Q: The target is a rubrerythrin diiron-binding domain-containing protein from Calditrichota: MEKITIPDNMETILQTAIKLEEDGYKYYTESAQKIKNSLGKRMLERLAGDEKNHIKRFTEIYNAITNNTVDRMVIDKVAPTTFDEIFNRLKEQLDGAVEDMQVTGVDDEEIIEMALDLEKHTQFFYTEAAKKTSNKKIAEFLDMLAKEELGHYNVLRKSLEFLEDPSLFFGMGASH
The starting design is a 64-residue minibinder: QHPMTRDEFVEGVRELFEAAYRAGNKSAMFLLFPEAEADLEFIGDYEAVEEVKAAFEEYARKMQ

In silico complex, binder last:
């Protein structure tokens, strides 16, 4: 079990969150260049985009704390909230890559396995940091991000299952 | 002009599954469903999750 010491103060919590998101952004962008499966590449690029949005949000919150403007701060959403937005995201994921998605590289599984560890680590940090956060607005944002990281984890997990055995994936969900 | 309803969304996703099925692209099917599921779970629309899952299962059976 990995041991993460959750900081006691808000500024350090936010600095740690920014570092985690920067490390995640770097990993996803570099991995997208290495992964052979073109849908896997699209997935990693989208996750990188999500991490970049998180960095922006955490930086804004950090600045609001240091400027004593948190009470006036509005924290924008980080994920789609309407059917139109969700559908457009799905369509973008598919457009331009459908015909090239049949290739899987020998290292693609390891790339996704490391991504799973990263998402689990980050989800744990946000969940625990929210418990230590006295500002309700910021605690709710951390809980929202923990929920988003669970979604990332589940997408990666199902992608790994497919890469390990495509026929087993379809057979596993026979009633599915 | 109106926002997509749940039924319109599910039908749109079925059309994406159909396109992947006609292309013979199991990878596309596999990415679309987990992505849709994660986004729908984030907004808490579990009825849409079940409808999309049922559509995915229909196309997955056809591809076996």
């Amino acid at each position: 079990m990995e041991k993460i010491t959750i900081p006691d103060n808000m500024e350090t919590i936010l600095q740690t969150a920014i570092k985690l998101e920067e490390d995640g952004y770097k990993y996803y962008t570099e991995s997208a260049q290495k992964i052979k499966n073109s849908l896997g590449k699209r997935m990693l690029e989208r996750l990188a985009g999500d991490e970049k949005n998180h960095i922006k949000r955490f930086t804004e919150i950090y600045n609001a704390i240091t400027n004593n403007t948190v009470d006036r701060m509005v924290i924008d959403k980080v994920a789609p909230t309407t059917f139109d937005e969700i559908f457009n995201r799905l369509k973008e994921q598919l457009d331009g890559a459908v015909e090239d998605m049949q290739v899987t590289g020998v290292d693609d599984e390891e790339i996704i396995e490391m991504a799973l560890d990263l998402e689990k680590h980050t989800q744990f940090f946000y969940t625990e940091a929210a418990k230590k956060t006295s500002n309700k607005k910021i605690a709710e944002f951390l809980d929202m991000l923990a929920k988003e990281e669970l979604g990332h984890y589940n997408v990666l997990r199902k992608s790994l299952e497919f890469l390990e055995d495509p026929s087993l994936f379809f057979g596993m969900g026979a009633s599915h | 002009q109106h926002p997509m309803t749940r039924d319109e969304f599910v039908e749109g996703v079925r059309e994406l599954f159909e396109a992947a099925y006609r292309a013979g692209n199991k990878s596309a099917m596999f990415l679309l469903f987990p992505e849709a599921e994660a986004d729908l779970e984030f907004i808490g629309d579990y009825e849409a999750v079940e409808e999309v899952k049922a559509a995915f299962e229909e196309y997955a059976r056809k591809m076996q």
Where do they meet?

A: The binder's first helix and the loop before it lie against target Phe83, Phe87, Leu90 and Leu94. Its second helix runs past target Arg46, Arg89 and Lys158, and its third reaches target Phe169 and Phe170. Every structure and outcome here is computed rather than measured. Each variant is compared with the reference, the best design so far.

Q: Were the binder to carry Asp45Glu, how would it fare?

A: Likely on par with the reference, which stays. Binder Asp45, in a loop, only grazes target Phe83. The longer glutamate rests against that ring, without a clear predicted benefit.

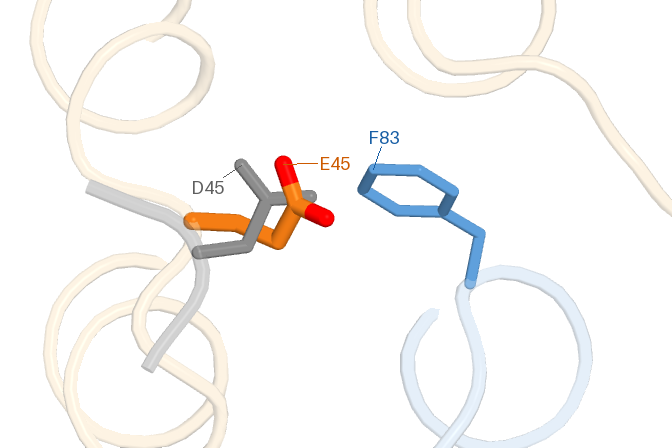
Asp45Glu beside target Phe83, with the old side chain gray, the new one orange and target residues blue. Each close-up shows one of several predicted models, with close polar atoms joined by dashes; the text follows the consensus of the predictions, so the two can differ.

Q: Briefly: Ala38Lys and binding?

A: No predicted effect, so it is not kept. In the binder's second helix, Ala38 touches target Gly151. Lysine also reaches target His152 and Val155, but brings positive charge near target Arg46 and Arg89, and contacts with target Gln93 and Ile86 are lost elsewhere. Gains and costs may cancel.

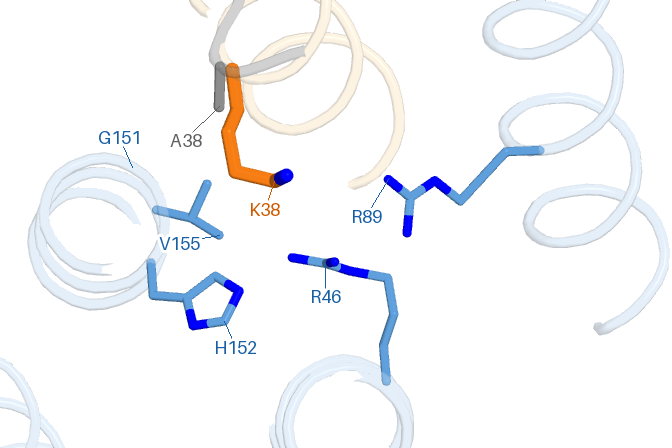
Ala38Lys with target Arg46, Arg89, Gly151, His152 and Val155.

Q: Could Met4Ala give the binder a tighter hold?

A: No, a far looser predicted hold, with no reliable placement on the target. From the binder's opening loop, Met4 lies across target Phe83, Asp84 and Phe87, and its backbone hydrogen-bonds to Asp84. Alanine could keep that bond, so the missing hydrophobic side chain is the probable cause.

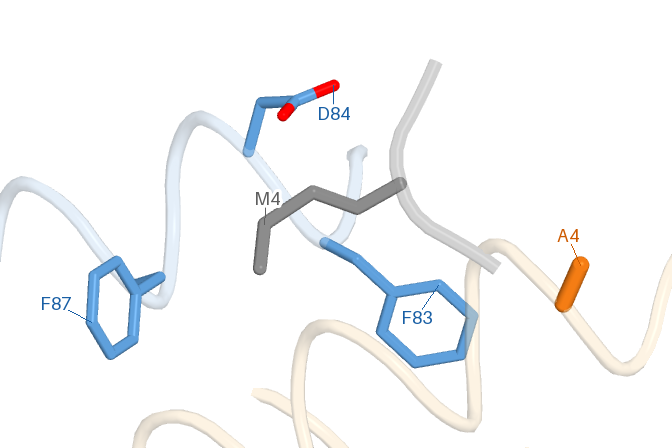
Met4Ala overlaid on the reference pose, with target Phe83, Asp84 and Phe87.

Q: Is the Phe9Asn/Ser27Lys/Leu32Tyr/Phe33Trp variant worse at binding?

A: Yes, it is predicted to be much worse, and its position is uncertain. Binder Phe9 normally nestles among target Phe83, Ile86, Phe87 and Leu90, a greasy patch ill suited to asparagine. The other substitutions enlarge binder residues beside target Met101, Leu94 and Lys158. None can be blamed individually.

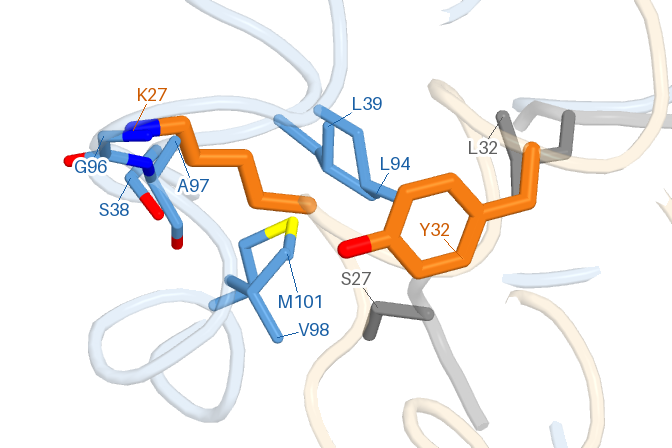
Ser27Lys and Leu32Tyr overlaid on the reference pose, near target Leu39, Leu94 and Met101.

Q: How would a binder with Ala48Ser fare?

A: Likely far worse than the reference, with no dependable docking. Ala48, in the binder's third helix, only brushes target Phe83, so the contacts do not explain the drop. A hydroxyl might disturb the binder's own packing.

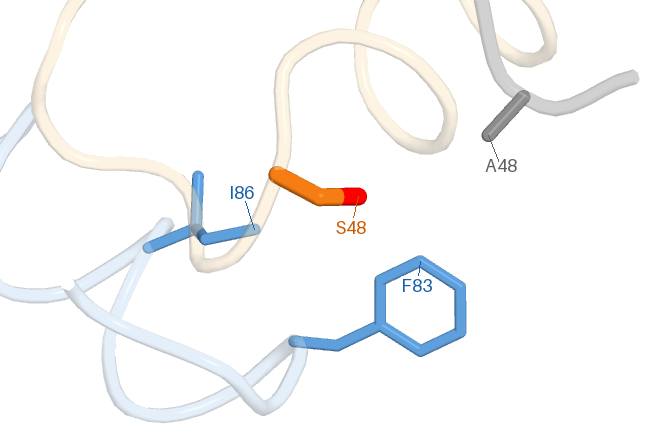
Ala48Ser overlaid on the reference pose, with target Phe83 and Ile86.

Q: Briefly: Arg6Lys/Glu35Lys/Glu37Lys/Glu57Ser and binding?

A: Severely impaired in the prediction, which finds no trustworthy arrangement. Binder Glu35 and Glu37 form salt bridges with target Arg46 and Lys158, so lysines would turn attraction into repulsion. That is plausible but not isolated, since binder Arg6, against target Phe83, and Glu57 change too.

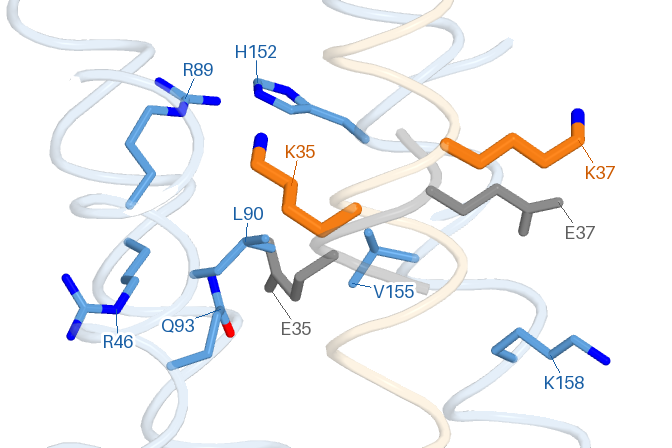
Glu35Lys and Glu37Lys near target Arg46, Gln93 and Lys158.

Q: Could Glu57Ser alone tighten the hold?

A: No, the predicted hold stays similar, and the reference stands. Neither residue at this third-helix position keeps a lasting contact with the target. The previous loss therefore probably involves the other substitutions.

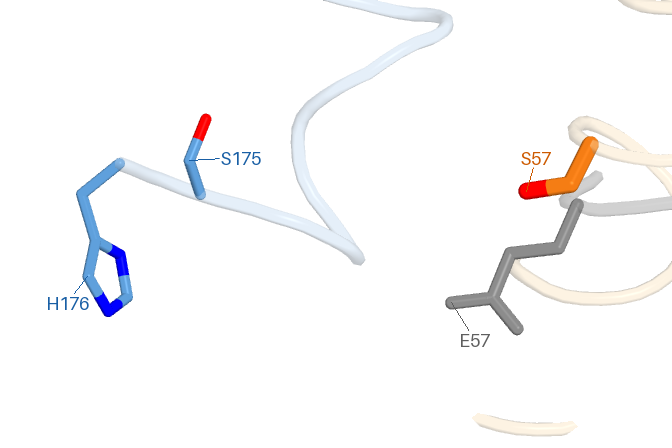
Glu57Ser with target Ser175 and His176.

Q: Is Glu37Asp/Ala38Leu/Lys53Tyr/Phe56Leu worse at binding?

A: Yes, far worse by prediction, with no settled binding position. Aspartate shortens the binder's reach toward target Lys158, Leu38 adds bulk by target Gly151, and Leu56 removes a ring from beside target Phe169. Binder Lys53 has no regular target partner. The causes cannot be separated.

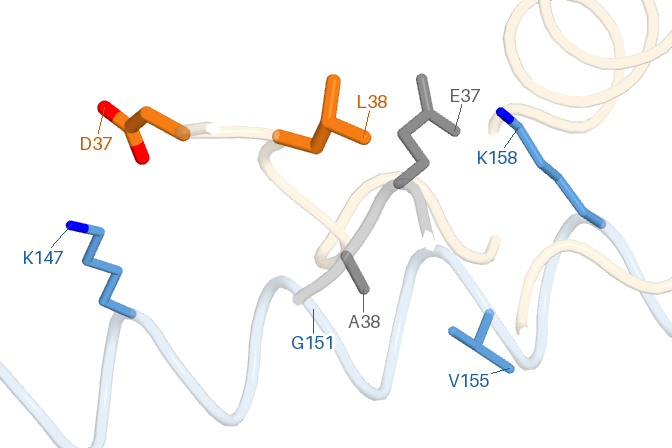
Ala38Leu and Glu37Asp overlaid on the reference pose, near target Gly151, Val155 and Lys158.

Q: Were the binder to carry Phe9Lys/Glu35Pro/Asp45Tyr/Glu57Asn, how would it do?

A: Likely much worse, again without a credible placement. Binder Lys9 would bring charge into the hydrophobic patch around target Phe87, while Pro35 would forfeit the salt bridge to target Arg46 and could bend the second helix. Either might contribute, as might the other two substitutions.

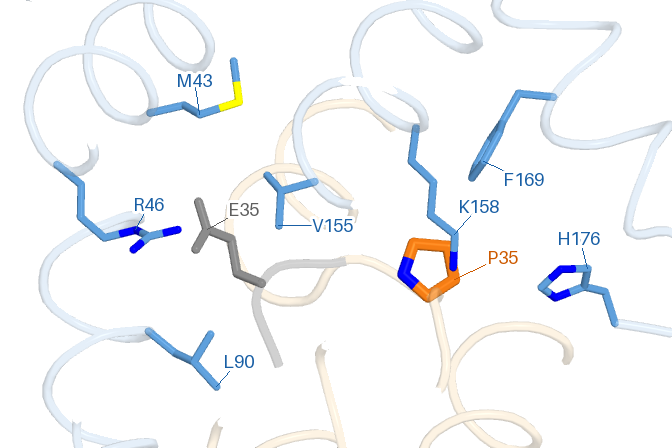
Glu35Pro overlaid on the reference pose, near target Met43, Arg46 and Leu90.

Q: Briefly: Glu35His and binding?

A: It improves predicted binding, and this becomes the reference. Binder Glu35 has a salt bridge to target Arg46 and a hydrogen bond to target Gln93. Histidine instead lies against both, plus target Met43 and Val155. Elsewhere, binder Val13 reaches target Phe87 and binder Ser27 hydrogen-bonds to target Asp100, while binder Asp39 loses its salt bridge to target Arg89. Broader packing may outweigh the lost charge pairing.

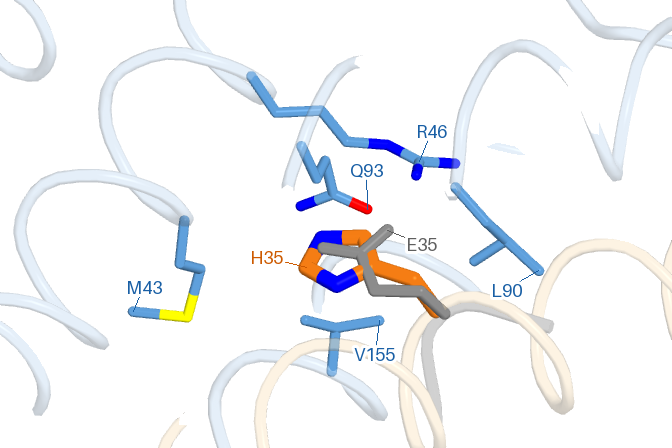
Glu35His with target Met43, Arg46, Leu90, Gln93 and Val155.

Q: Could Asp39Ala give a tighter hold?

A: No, the modelled hold stays similar, so it is not adopted. Binder Asp39, in the second helix, now pairs with target Arg46 and touches target Ile86. Alanine keeps only the Ile86 contact, and binder Leu32 leaves target Leu90. This salt bridge seems dispensable.

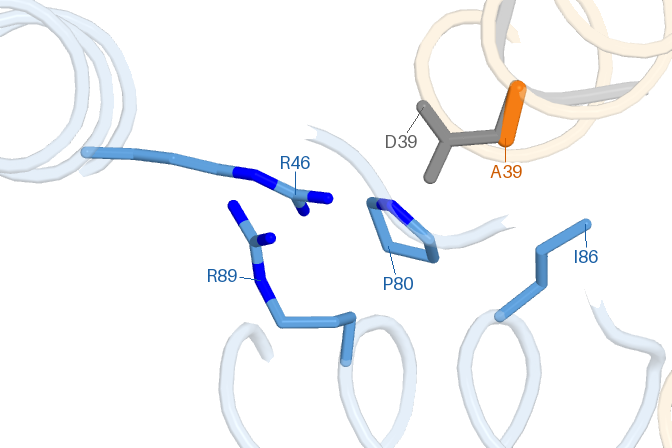
Asp39Ala with target Arg46, Pro80, Ile86 and Arg89.

Q: Is Ser27Gln/Asp39Ala/Phe42Gln/Glu57Lys worse at binding?

A: Yes, much worse in the prediction, with no reliable docking. Binder Phe42 sits among target Ala79, Met144, Lys147 and Glu148, which glutamine may cover poorly, and Gln27 could disrupt the hydrogen bonds to target Asp100. Asp39Ala is neutral alone, but the rest remain entangled.

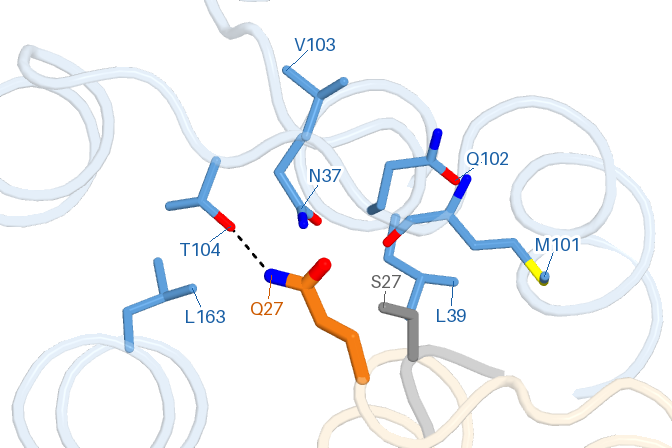
Ser27Gln near target Asn37, Leu39, Met101 and Gln102.

Q: How would Ala28Gly/Ala60Pro fare?

A: Likely worse than the reference. Binder position 28 skims the target near Leu94 either way, but Pro60 loses alanine's contact with target Phe170. Binder His35 also leaves target Met43, though binder Leu16 gains target Lys91. Glycine and proline both tend to destabilize helices, so either could be responsible.

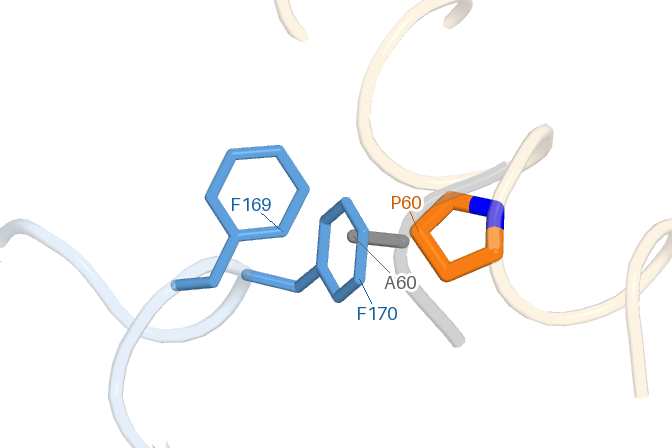
Ala60Pro with target Phe169 and Phe170.

Q: Briefly: Leu31Trp/Asp39Glu/Phe42Tyr/Lys53Gln and binding?

A: Predicted binding is badly impaired, and the placement is unclear. Binder Leu31 fits against target Leu39, Arg42 and Gln93, where tryptophan may be too large. Binder positions 39 and 42 also grow, near target Ile86 and Met144. Crowding is possible, but no substitution is singled out.

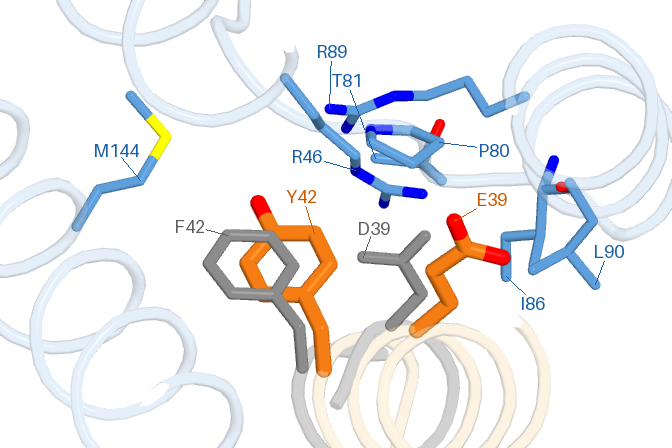
Phe42Tyr and Asp39Glu overlaid on the reference pose, near target Arg46, Ile86 and Met144.

Q: Could Leu32Met/Leu40Met tighten the hold?

A: No, the computed hold is far looser, with no convincing arrangement. In the binder's second helix, Leu32 meets target Leu90 and Leu94, and Leu40 meets target Phe83. Methionine is also hydrophobic, so leucine's branched shape may matter at one or both positions.

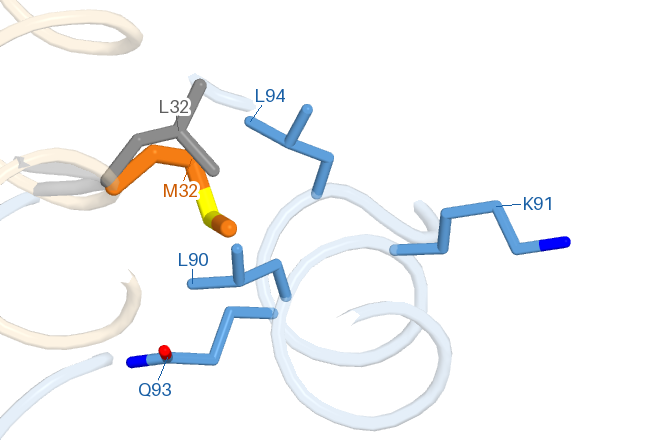
Leu32Met overlaid on the reference pose, with target Leu90, Lys91, Gln93 and Leu94.

Q: Is Pro34Val/Asp45Glu worse at binding?

A: No, it is predicted to be better, and both substitutions enter the reference. Binder Pro34 touches target Val155 and Lys158, valine only Lys158, while binder Glu45 settles against target Phe83. Binder Phe30 gains target Phe170 and binder His35 hydrogen-bonds to target Arg46, though contacts with target Leu39, Met43 and Asp100 are reduced. Asp45Glu alone is neutral in the starting design, hinting that removing proline helps the second helix, but Pro34Val is not isolated.

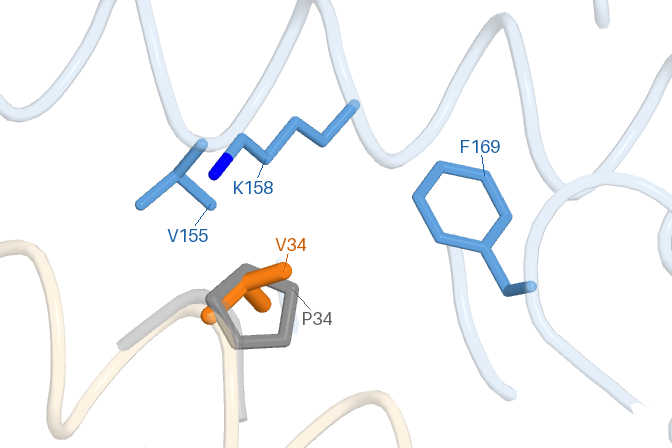
Pro34Val with target Val155, Lys158 and Phe169.

Q: Were the binder to carry Val13Ile/His35Glu/Asp39Ala/Arg61Lys, how would it fare?

A: Likely better than the reference, and all four carry forward. Binder Ile13 keeps valine's contact with target Phe87, and binder Lys61 rests on target Ser175, which arginine only grazes. Restored Glu35 regains its bonds to target Arg46 and Gln93, while Ala39 gives up Arg46 but keeps target Ile86. Binder residues 23 to 25 add contacts with target Ala97, Val98 and Gln102, though binder Phe9 loses target Leu90 and binder Leu31 loses Gln93. One acid near Arg46 may suffice, but the credit cannot be divided.

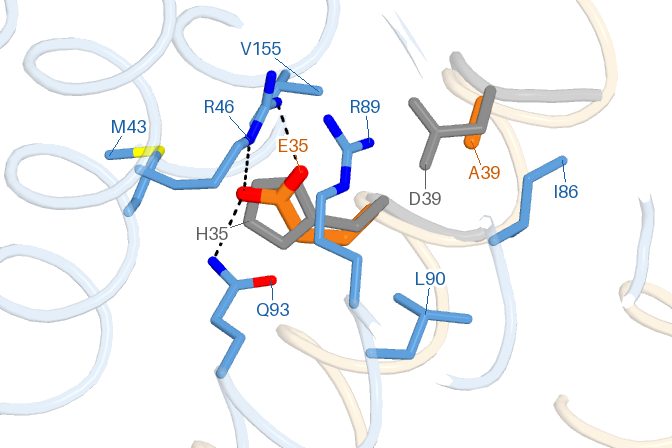
His35Glu and Asp39Ala near target Arg46, Ile86, Arg89 and Gln93.

Q: Briefly: Arg6Lys/Lys26Gln and binding?

A: No predicted effect, so neither is kept. Binder Lys6 touches target Phe83 as arginine does. Binder Gln26, like lysine, lies against target Phe162 and Phe170, with a backbone hydrogen bond to target Gln102. Charge at position 26 seems unnecessary.

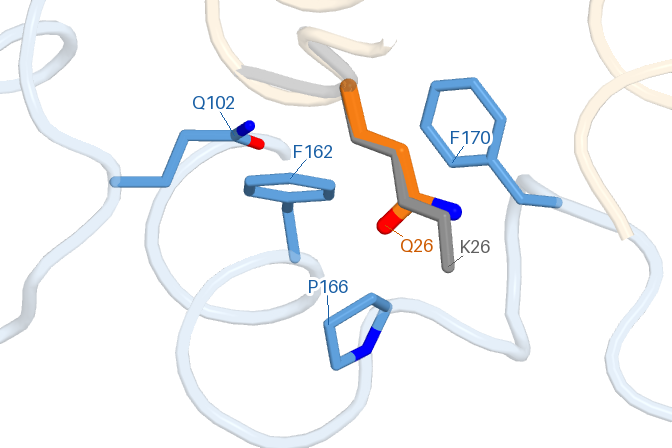
Lys26Gln with target Gln102, Phe162, Pro166 and Phe170.

Q: Which design is best overall?

A: The one with Val13Ile/Pro34Val/Asp39Ala/Asp45Glu/Arg61Lys relative to the start, confidently placed and predicted to bind far better: QHPMTRDEFVEGIRELFEAAYRAGNKSAMFLLFVEAEAALEFIGEYEAVEEVKAAFEEYAKKMQ

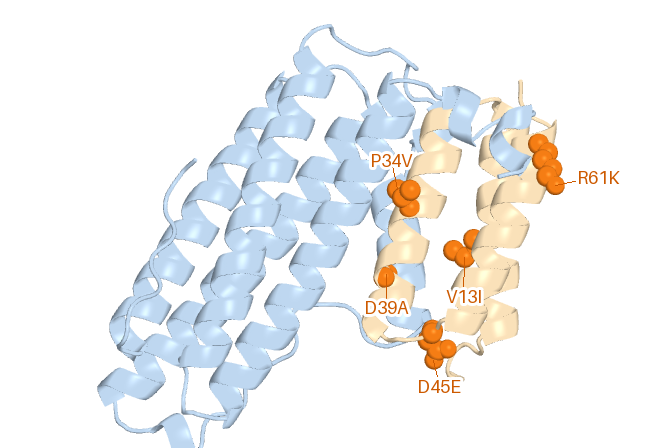
The final complex, with the target pale blue, the binder pale orange and side chains that differ from the start as orange spheres.

Q: What does this target want from a binder?

A: The predictions favor hydrophobic cover for target Phe83, Ile86, Phe87, Leu90 and Leu94, supplied by binder Met4, Phe9, Ile13, Leu32 and Leu40. Binder Phe30 and Phe56 meet the aromatic patch around target Phe170, and binder Phe42 sits by target Met144. Of these, only Met4 has its importance shown by a single substitution.

Facing target Arg46 and Lys158, the favored design has glutamates at binder positions 35 and 37, though histidine also suits 35 and position 39 needs no charge. Valine at 34 and glutamate at 45 are favored together, while position 57 tolerates serine.

The predictions argue against trimming binder Met4 or putting serine at 48. Less certainly, because these changes come in groups, they disfavor polar residues at 9 and 42, lysines at 35 and 37, swapping the leucines at 31, 32 and 40, and adding glycine or proline to the helices.